Q: A phenylalanine at the end of a helix, just after two histidines, marks the site on this target, a neutral zinc metallopeptidase from Alphaproteobacteria. The binder is an antibody Fv, numbered sequentially along each chain.

The target is: MTAPDLERFDALARAAYQRLPAAFRALCGNVVIHVAEEPEPEILREMGISDPLELSGLFEGVPFGEAEDAAPSHVHLYRRAILAEAAEEGIGLEELVTHVLVHEIGHHFGLSDEDMHAIEEAAE

The starting design is: VH: EVQLVQSGAEVKKPGASVKVSCKASGYTIIDYATHWVRQAPGQGLEWIGYIFIGLGVTTYRRKFQGRVTMTADTSTSTVYMELSSLRSEDTAVYYCARDISGLMIKGALDYWGQGTLVTVSS VL: DVQVTQSPSSLSASVGDRVTITCRSSQSFLYSRGKSYLSWYLHKPGKAPQLLIYEVSNRLSGVPDRFSGSGSGTDFTLTISSLQPEDFATYYCQQYYNGIATFGQGTKVEIK

Backbone model:
């Protein structure tokens, strides 16, 4: 498959999220998935990152029980970085997108690497 | 109110297993990770691992990997920790404790059981 | 694995004293967006440990305001501004990182 454009990348990301285990998606609550070529310059400055290809994704959420229930969480996936990593590591694009989703969300919720690995393996 | 009540003291021989129960009330154990921590005589607190029932996941400190198993029975609101191949250095008070955060894990333990003394002697 | 070291191992103090206990980790624990999951506990013989401070500086509801936490990176402190008779105990810091909790070795606070 040739590298997807941003629209196809967005569809791939949404499909990957829907394949995650139902219990994990329930933990996330309302999630808005954003795809972009690269992070906004403000984000790169806040994270001390000079090379936009070093940031594959970002989860912005409010801890459950510490804020309003209606507020959505936001997951950002950065197409250029993900494509570069997939090519460099020889990893399938769908597999890497799933990995980035699970790890950005899982770190936010305090999950271990072992937990996140199990969630990735249970993806359909 | 939130309460964790553990099973009573146990005396075991080396090589045996022990299963300690932790019955929770005042909250839903599916929503909160339950951690286990022990303290051997004259020693500090030692974290063993957690179970987060809502996601069906467990994580154990490496030194206990292969010897510890954490399970739950949601119908009785009870979490269990089983430690196998017991040695004398496993003699300790074992605590269950709740993670402070619902639906995530912050690793801060706000409610604790009363502790269960497990004595391993030949 | 992360190592967490407390200092001092023990101290003696009088009621009313200001007490400072330090906690040093072998690795910086800036979790997502700069958060550090570092907690402080009080533990008395025959009782379960009691959470005092979580996320470096947040006092658990019901904990007296004489207890405060601070720090960042690898260095953290618990301060008791005016020691009370009920404060003699062993104090533990505890870091949580990547699914693993690690306790310091403890600091025994004895009242003179």

How are edits judged?

A: Every structure and outcome is computed by a prediction model, not measured. Each design is compared with the reference, the best design so far, which is initially the starting one.

Q: Does heavy-chain p.Ile105Ser outperform the reference?

A: No, it is predicted to underperform by far. In the reference, this CDR-H3 isoleucine rests against target Gly110 and makes a backbone-to-backbone hydrogen bond with target Phe109. Serine could in principle keep that bond, so lost nonpolar bulk may be the cause, but the model finds no reliable placement to inspect.

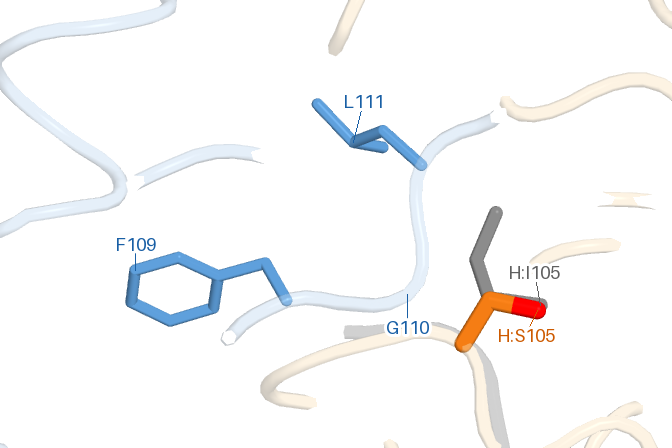
Heavy-chain p.Ile105Ser is laid onto the reference pose, with the old side chain gray, the new one orange, and target Phe109, Gly110 and Leu111 blue. Dashes in these pictures mark polar contacts in a single prediction; the description keeps to bonds found in a majority of the models.

Q: What would you expect from heavy-chain p.Thr59Ser with p.Leu103Phe?

A: Expect weaker binding. Heavy-chain Leu103 only grazes target Leu27 and Phe109, and phenylalanine there settles against target Phe64. But heavy-chain Thr59 hydrogen-bonds to target Ser112 and Asp115, while serine holds no lasting contact. Heavy-chain Tyr50 and Phe52 lose contacts too. A loosened CDR-H2 plausibly outweighs the gain, though neither edit can be blamed alone.

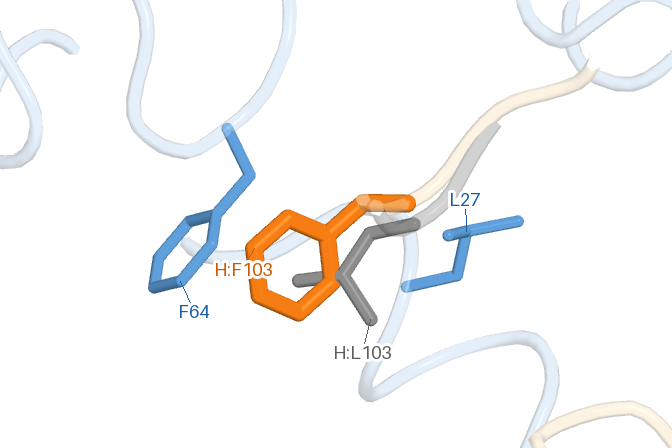
Heavy-chain p.Leu103Phe is shown with target Leu27 and Phe64.

Q: Any binding penalty from heavy-chain p.Val57Pro with light-chain p.Tyr96Phe?

A: Yes, a large predicted penalty, and no dependable complex forms. In the reference, the CDR-H2 valine lies against target Asp115, and the CDR-L3 tyrosine hydrogen-bonds to the backbone of target Gly110. Proline may distort its loop and phenylalanine lacks the hydroxyl, so either could contribute.

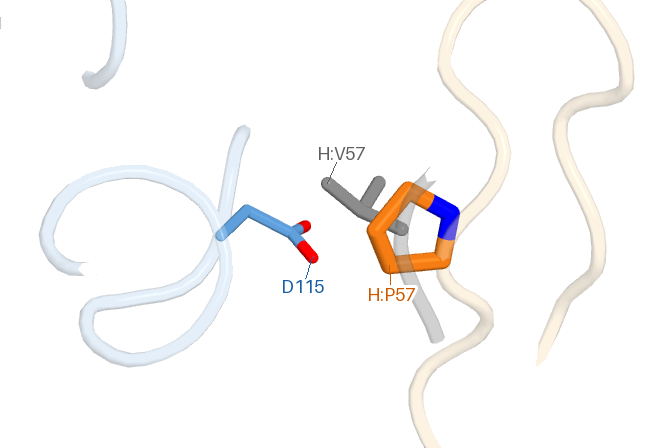
Heavy-chain p.Val57Pro is shown with target Asp115.

Q: Any binding benefit from heavy-chain p.Ile105Pro?

A: None. It is predicted to be a severe liability, leaving the binder's placement uncertain. Proline has no amide hydrogen and restricts the backbone, which could disrupt both the bond to target Phe109 and the fit against target Gly110.

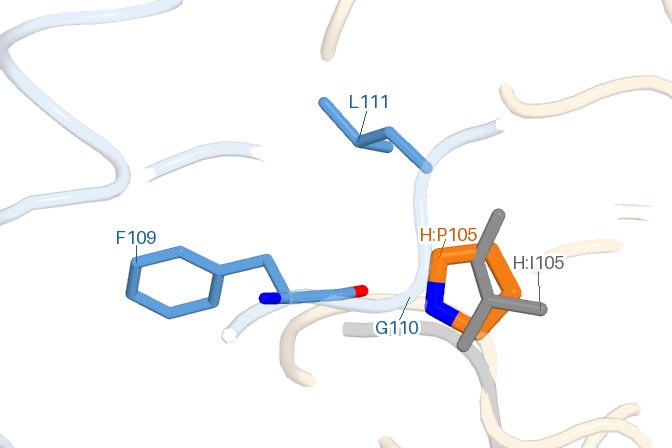
Heavy-chain p.Ile105Pro is laid onto the reference pose beside target Phe109, Gly110 and Leu111.

Q: Would heavy-chain p.Tyr50Asn compromise the hold on the target?

A: Yes, the modelled hold weakens greatly. This CDR-H2 tyrosine hydrogen-bonds to the backbone of target Ser112, and both bonds to and leans on target Asp115. Asparagine, probably too short to reach, keeps none of this. The binder shifts, and although heavy-chain Met104 and light-chain Asn98 gain packing on target His108 and Asp113 respectively, heavy-chain Phe52 leaves target Leu111 and heavy-chain Thr59 leaves target Ser112.

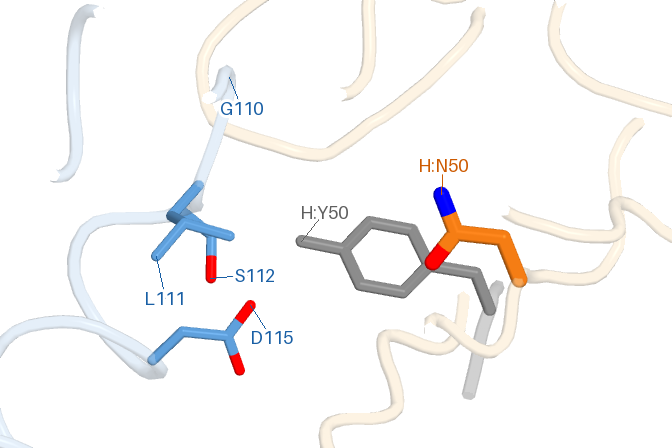
Heavy-chain p.Tyr50Asn is shown with target Gly110, Leu111, Ser112 and Asp115.

Q: Does heavy-chain p.Thr58Ser with p.Gly102Ile outperform the reference?

A: Yes, it outperforms in the prediction and becomes the reference, with both edits kept. Heavy-chain position 58 only skims target Glu114 and Asp115 with either residue. In CDR-H3, the glycine has no stable contact, whereas isoleucine meets the ring of target Phe64. That nonpolar contact is a plausible explanation, but the edits are not separated here.

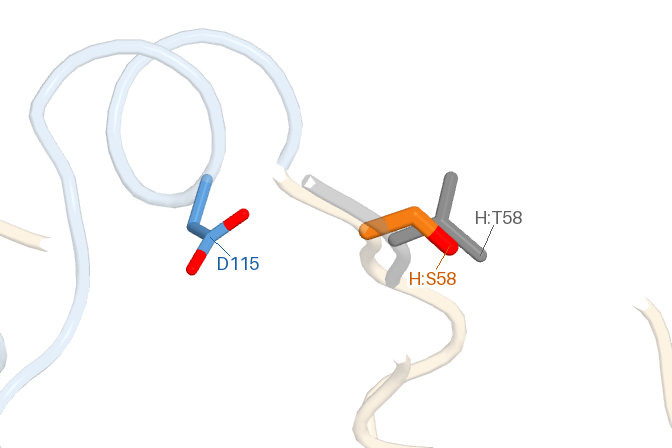
Heavy-chain p.Thr58Ser is shown with target Asp115.

Q: What would you expect from light-chain p.Tyr31Phe?

A: Expect roughly unchanged binding, so the reference stays. The CDR-L1 tyrosine touches target His107 and phenylalanine does not keep that contact, but light-chain Arg33 gains a salt bridge to target Glu104. The loss and gain may cancel.

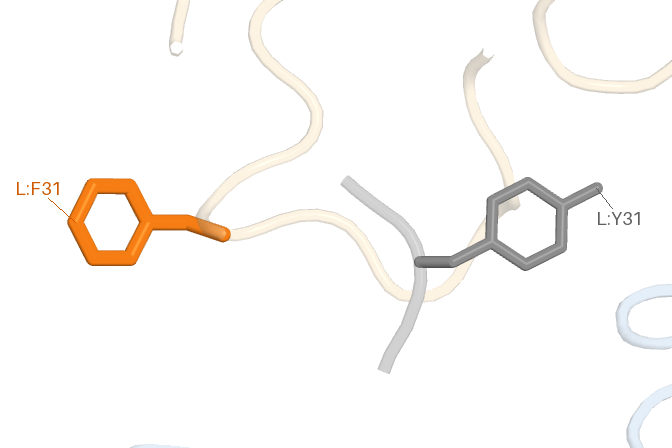
Light-chain p.Tyr31Phe is shown with the old binder laid onto the new pose and no target residue close enough to draw.

Q: Any binding penalty from heavy-chain p.Ile102Val?

A: None is predicted, and no bonus either, so isoleucine stays. Valine is one carbon smaller and only brushes target Phe64. This suggests that isoleucine's fuller contact is not essential, and cautions against crediting it with the earlier gain.

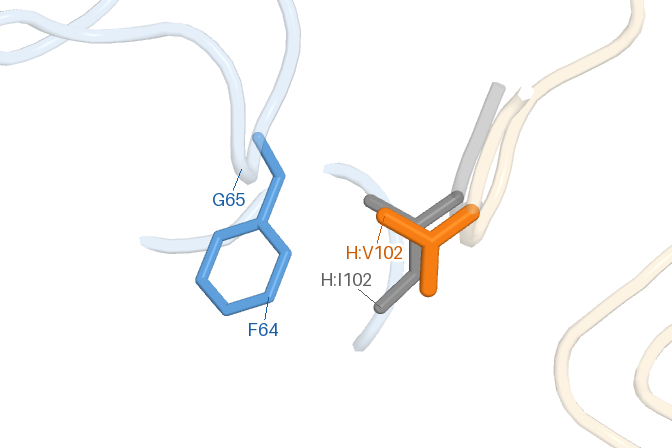
Heavy-chain p.Ile102Val is shown with target Phe64 and Gly65.

Q: Any binding benefit from light-chain p.Gly99Leu?

A: None. It is a major predicted liability, with no trustworthy bound arrangement. This CDR-L3 glycine lies just within reach of target Gly110 and Ser112. Leucine may crowd that target loop, or the binder's loop may need a backbone shape that glycine adopts more easily.

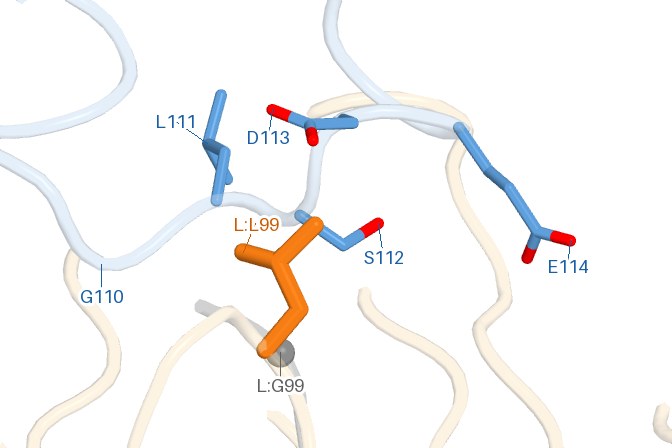
Light-chain p.Gly99Leu is laid onto the reference pose beside target Gly110, Leu111, Ser112, Asp113 and Glu114.

Q: Would heavy-chain p.Ile105Tyr with p.Lys106Asn compromise the hold?

A: Yes, the predicted hold is far weaker, and the model cannot place the binder reliably. Tyrosine may be too bulky for the isoleucine's spot beside target Phe109 and Gly110. Neutral asparagine also cannot replace the lysine's salt bridge to target Glu66. Their shares of the loss are unknown.

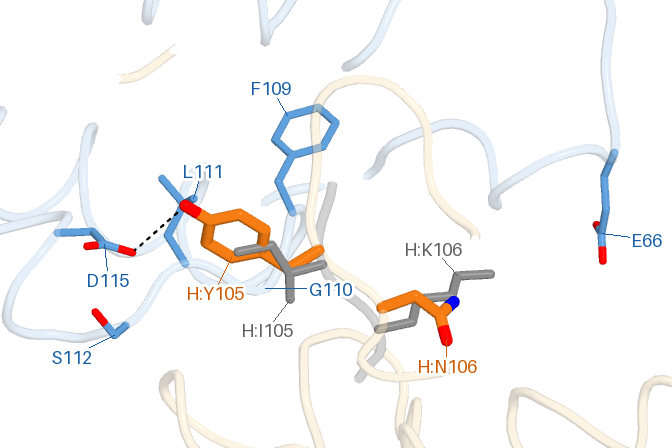
Heavy-chain p.Ile105Tyr and p.Lys106Asn are shown with target Glu66, Phe109, Gly110, Leu111, Ser112 and Asp115.

Q: Does heavy-chain p.Val57Arg outperform the reference?

A: No, its computed binding falls far short. The valine sits against target Asp115, so arginine might seem to offer a salt bridge, yet no convincing complex emerges. The position may lack room for a long side chain, whatever its charge.

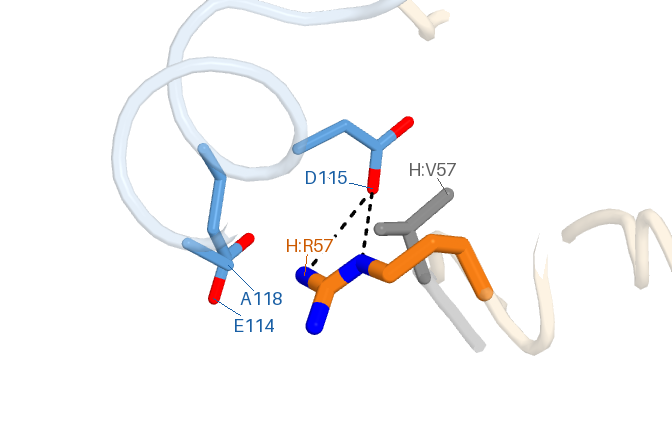
Heavy-chain p.Val57Arg is shown with target Glu114, Asp115 and Ala118.

Q: What would you expect from light-chain p.Gly34Val?

A: Expect stronger binding, and this design becomes the reference. The glycine has no lasting contact, while valine takes over target His107 from light-chain Tyr31. Next door, light-chain Arg33 now lies against target Met47, hydrogen-bonds to the backbone of target Gly57 and forms a salt bridge with target Glu104. Valine may steady CDR-L1 in a shape that presents the arginine.

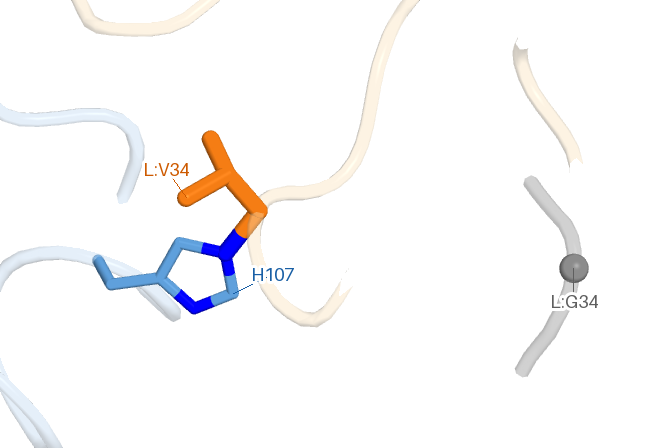
Light-chain p.Gly34Val is shown near target His107, with the old binder laid onto the new pose.

Q: Any binding penalty from light-chain p.Tyr96Leu?

A: Yes, a predicted penalty. The tyrosine covers target Gly110 and hydrogen-bonds to its backbone, and leucine does neither. Heavy-chain Tyr50 also loses its bond to target Ser112. This exposed stretch of backbone seems to suit a long side chain with a polar tip.

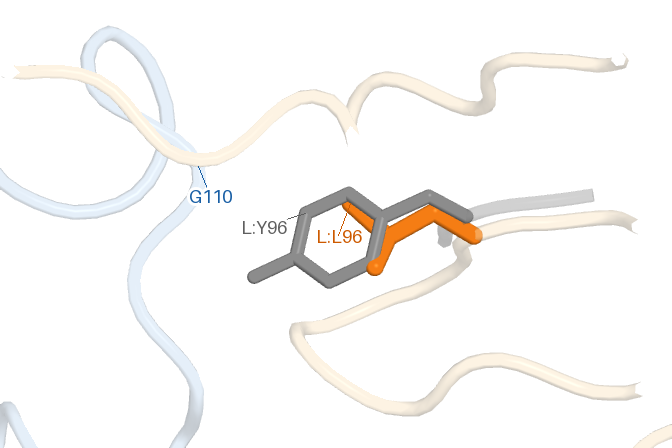
Light-chain p.Tyr96Leu is shown with target Gly110.

Q: Any binding benefit from heavy-chain p.Gly54Phe?

A: Yes, a predicted benefit, making this the reference. The CDR-H2 glycine scarcely reaches target Ala23, whereas phenylalanine spreads over target Ala23, Ala26 and Leu27. Heavy-chain Phe52 also picks up contact with target Leu111. The small alanines probably leave a nonpolar helix face open enough for a ring.

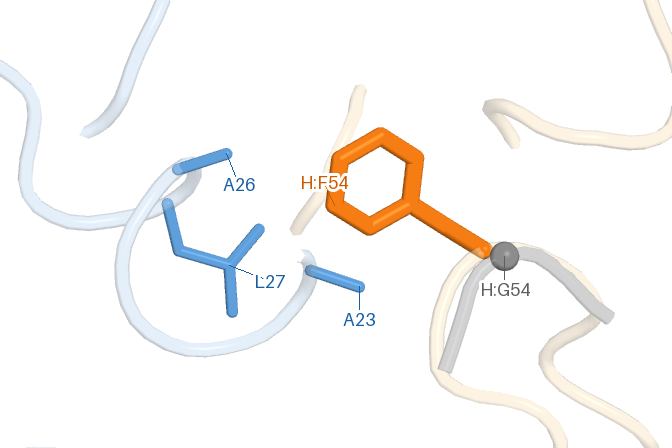
Heavy-chain p.Gly54Phe is shown with target Ala23, Ala26 and Leu27.

Q: Would heavy-chain p.Val57Ile with p.Leu103Asn compromise the hold?

A: Yes, the hold is expected to weaken. Both positions keep the partners they have in the reference, target Asp115 for the first and target Leu27 and Phe64 for the second. However, heavy-chain Tyr50 loses its bond to target Ser112 and its packing on target Asp115, and heavy-chain Phe52 leaves target Leu111. Isoleucine may nudge CDR-H2, or polar asparagine may suit its nonpolar neighbours poorly.

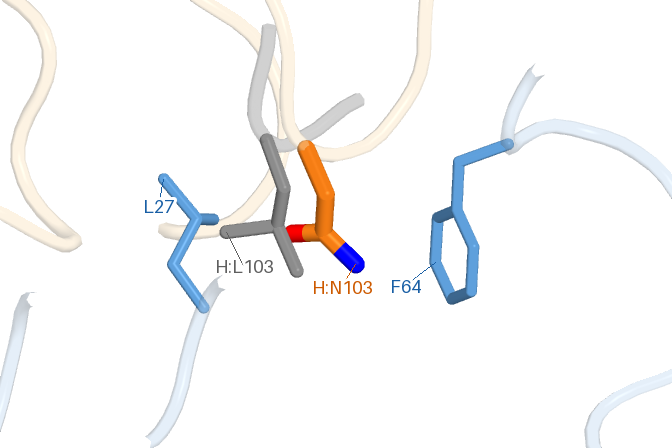
Heavy-chain p.Leu103Asn is shown with target Leu27 and Phe64.

Q: Does heavy-chain p.Ile105Leu outperform the reference?

A: No, they are predicted to perform alike, so the reference stands. Leucine preserves the backbone bond to target Phe109 and the fit against target Gly110, while light-chain Arg33 adds a contact with target Leu55. An aliphatic side chain of this size appears sufficient, however it branches.

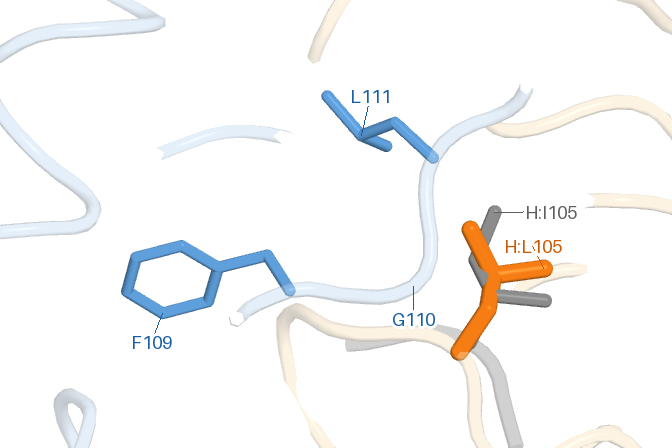
Heavy-chain p.Ile105Leu is shown with target Phe109, Gly110 and Leu111.

Q: Which design is best overall?

A: The one carrying heavy-chain p.Gly54Phe, p.Thr58Ser and p.Gly102Ile with light-chain p.Gly34Val. Its predicted binding is far better than that of the starting design, and its interface is modelled with confidence.

Its sequence is: VH: EVQLVQSGAEVKKPGASVKVSCKASGYTIIDYATHWVRQAPGQGLEWIGYIFIFLGVSTYRRKFQGRVTMTADTSTSTVYMELSSLRSEDTAVYYCARDISILMIKGALDYWGQGTLVTVSS VL: DVQVTQSPSSLSASVGDRVTITCRSSQSFLYSRVKSYLSWYLHKPGKAPQLLIYEVSNRLSGVPDRFSGSGSGTDFTLTISSLQPEDFATYYCQQYYNGIATFGQGTKVEIK

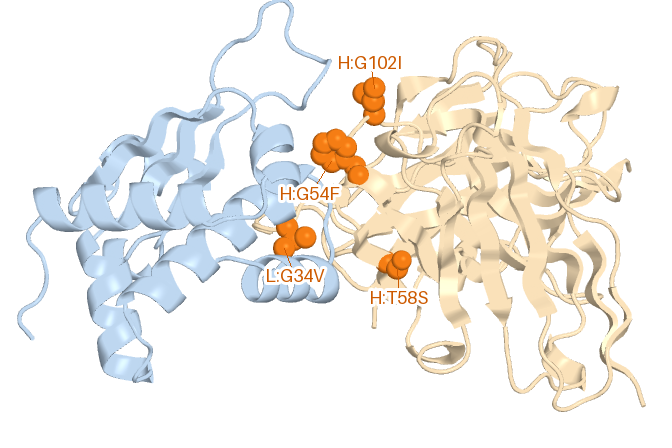
The whole final complex is shown with the target pale blue, the binder pale orange, and side chains that differ from the start as orange spheres.

Q: What does this target want from a binder?

A: The predictions favor a close, hydrogen-bonded fit along target Phe109 to Asp115. That means tyrosines at heavy-chain 50 and light-chain 96, and isoleucine or leucine at heavy-chain 105, supported by bonds from heavy-chain Thr59 and light-chain Asn98. Nearby, they favor compact valine at heavy-chain 57 and glycine at light-chain 99.

Around that core, they favor nonpolar cover: heavy-chain Phe54 and Leu55 on the helix bearing target Ala23 and Leu27, and heavy-chain Leu103 and Met104 near target Phe64 and Phe109, with isoleucine or valine at heavy-chain 102. Light-chain Val34 covers target His107, while light-chain Arg33 supplies a positive charge for target Glu104.

They disfavor serine or proline at heavy-chain 105, shorter replacements for either core tyrosine, and bulk at heavy-chain 57 or light-chain 99. New contacts appear worthwhile only when the core hydrogen bonds survive.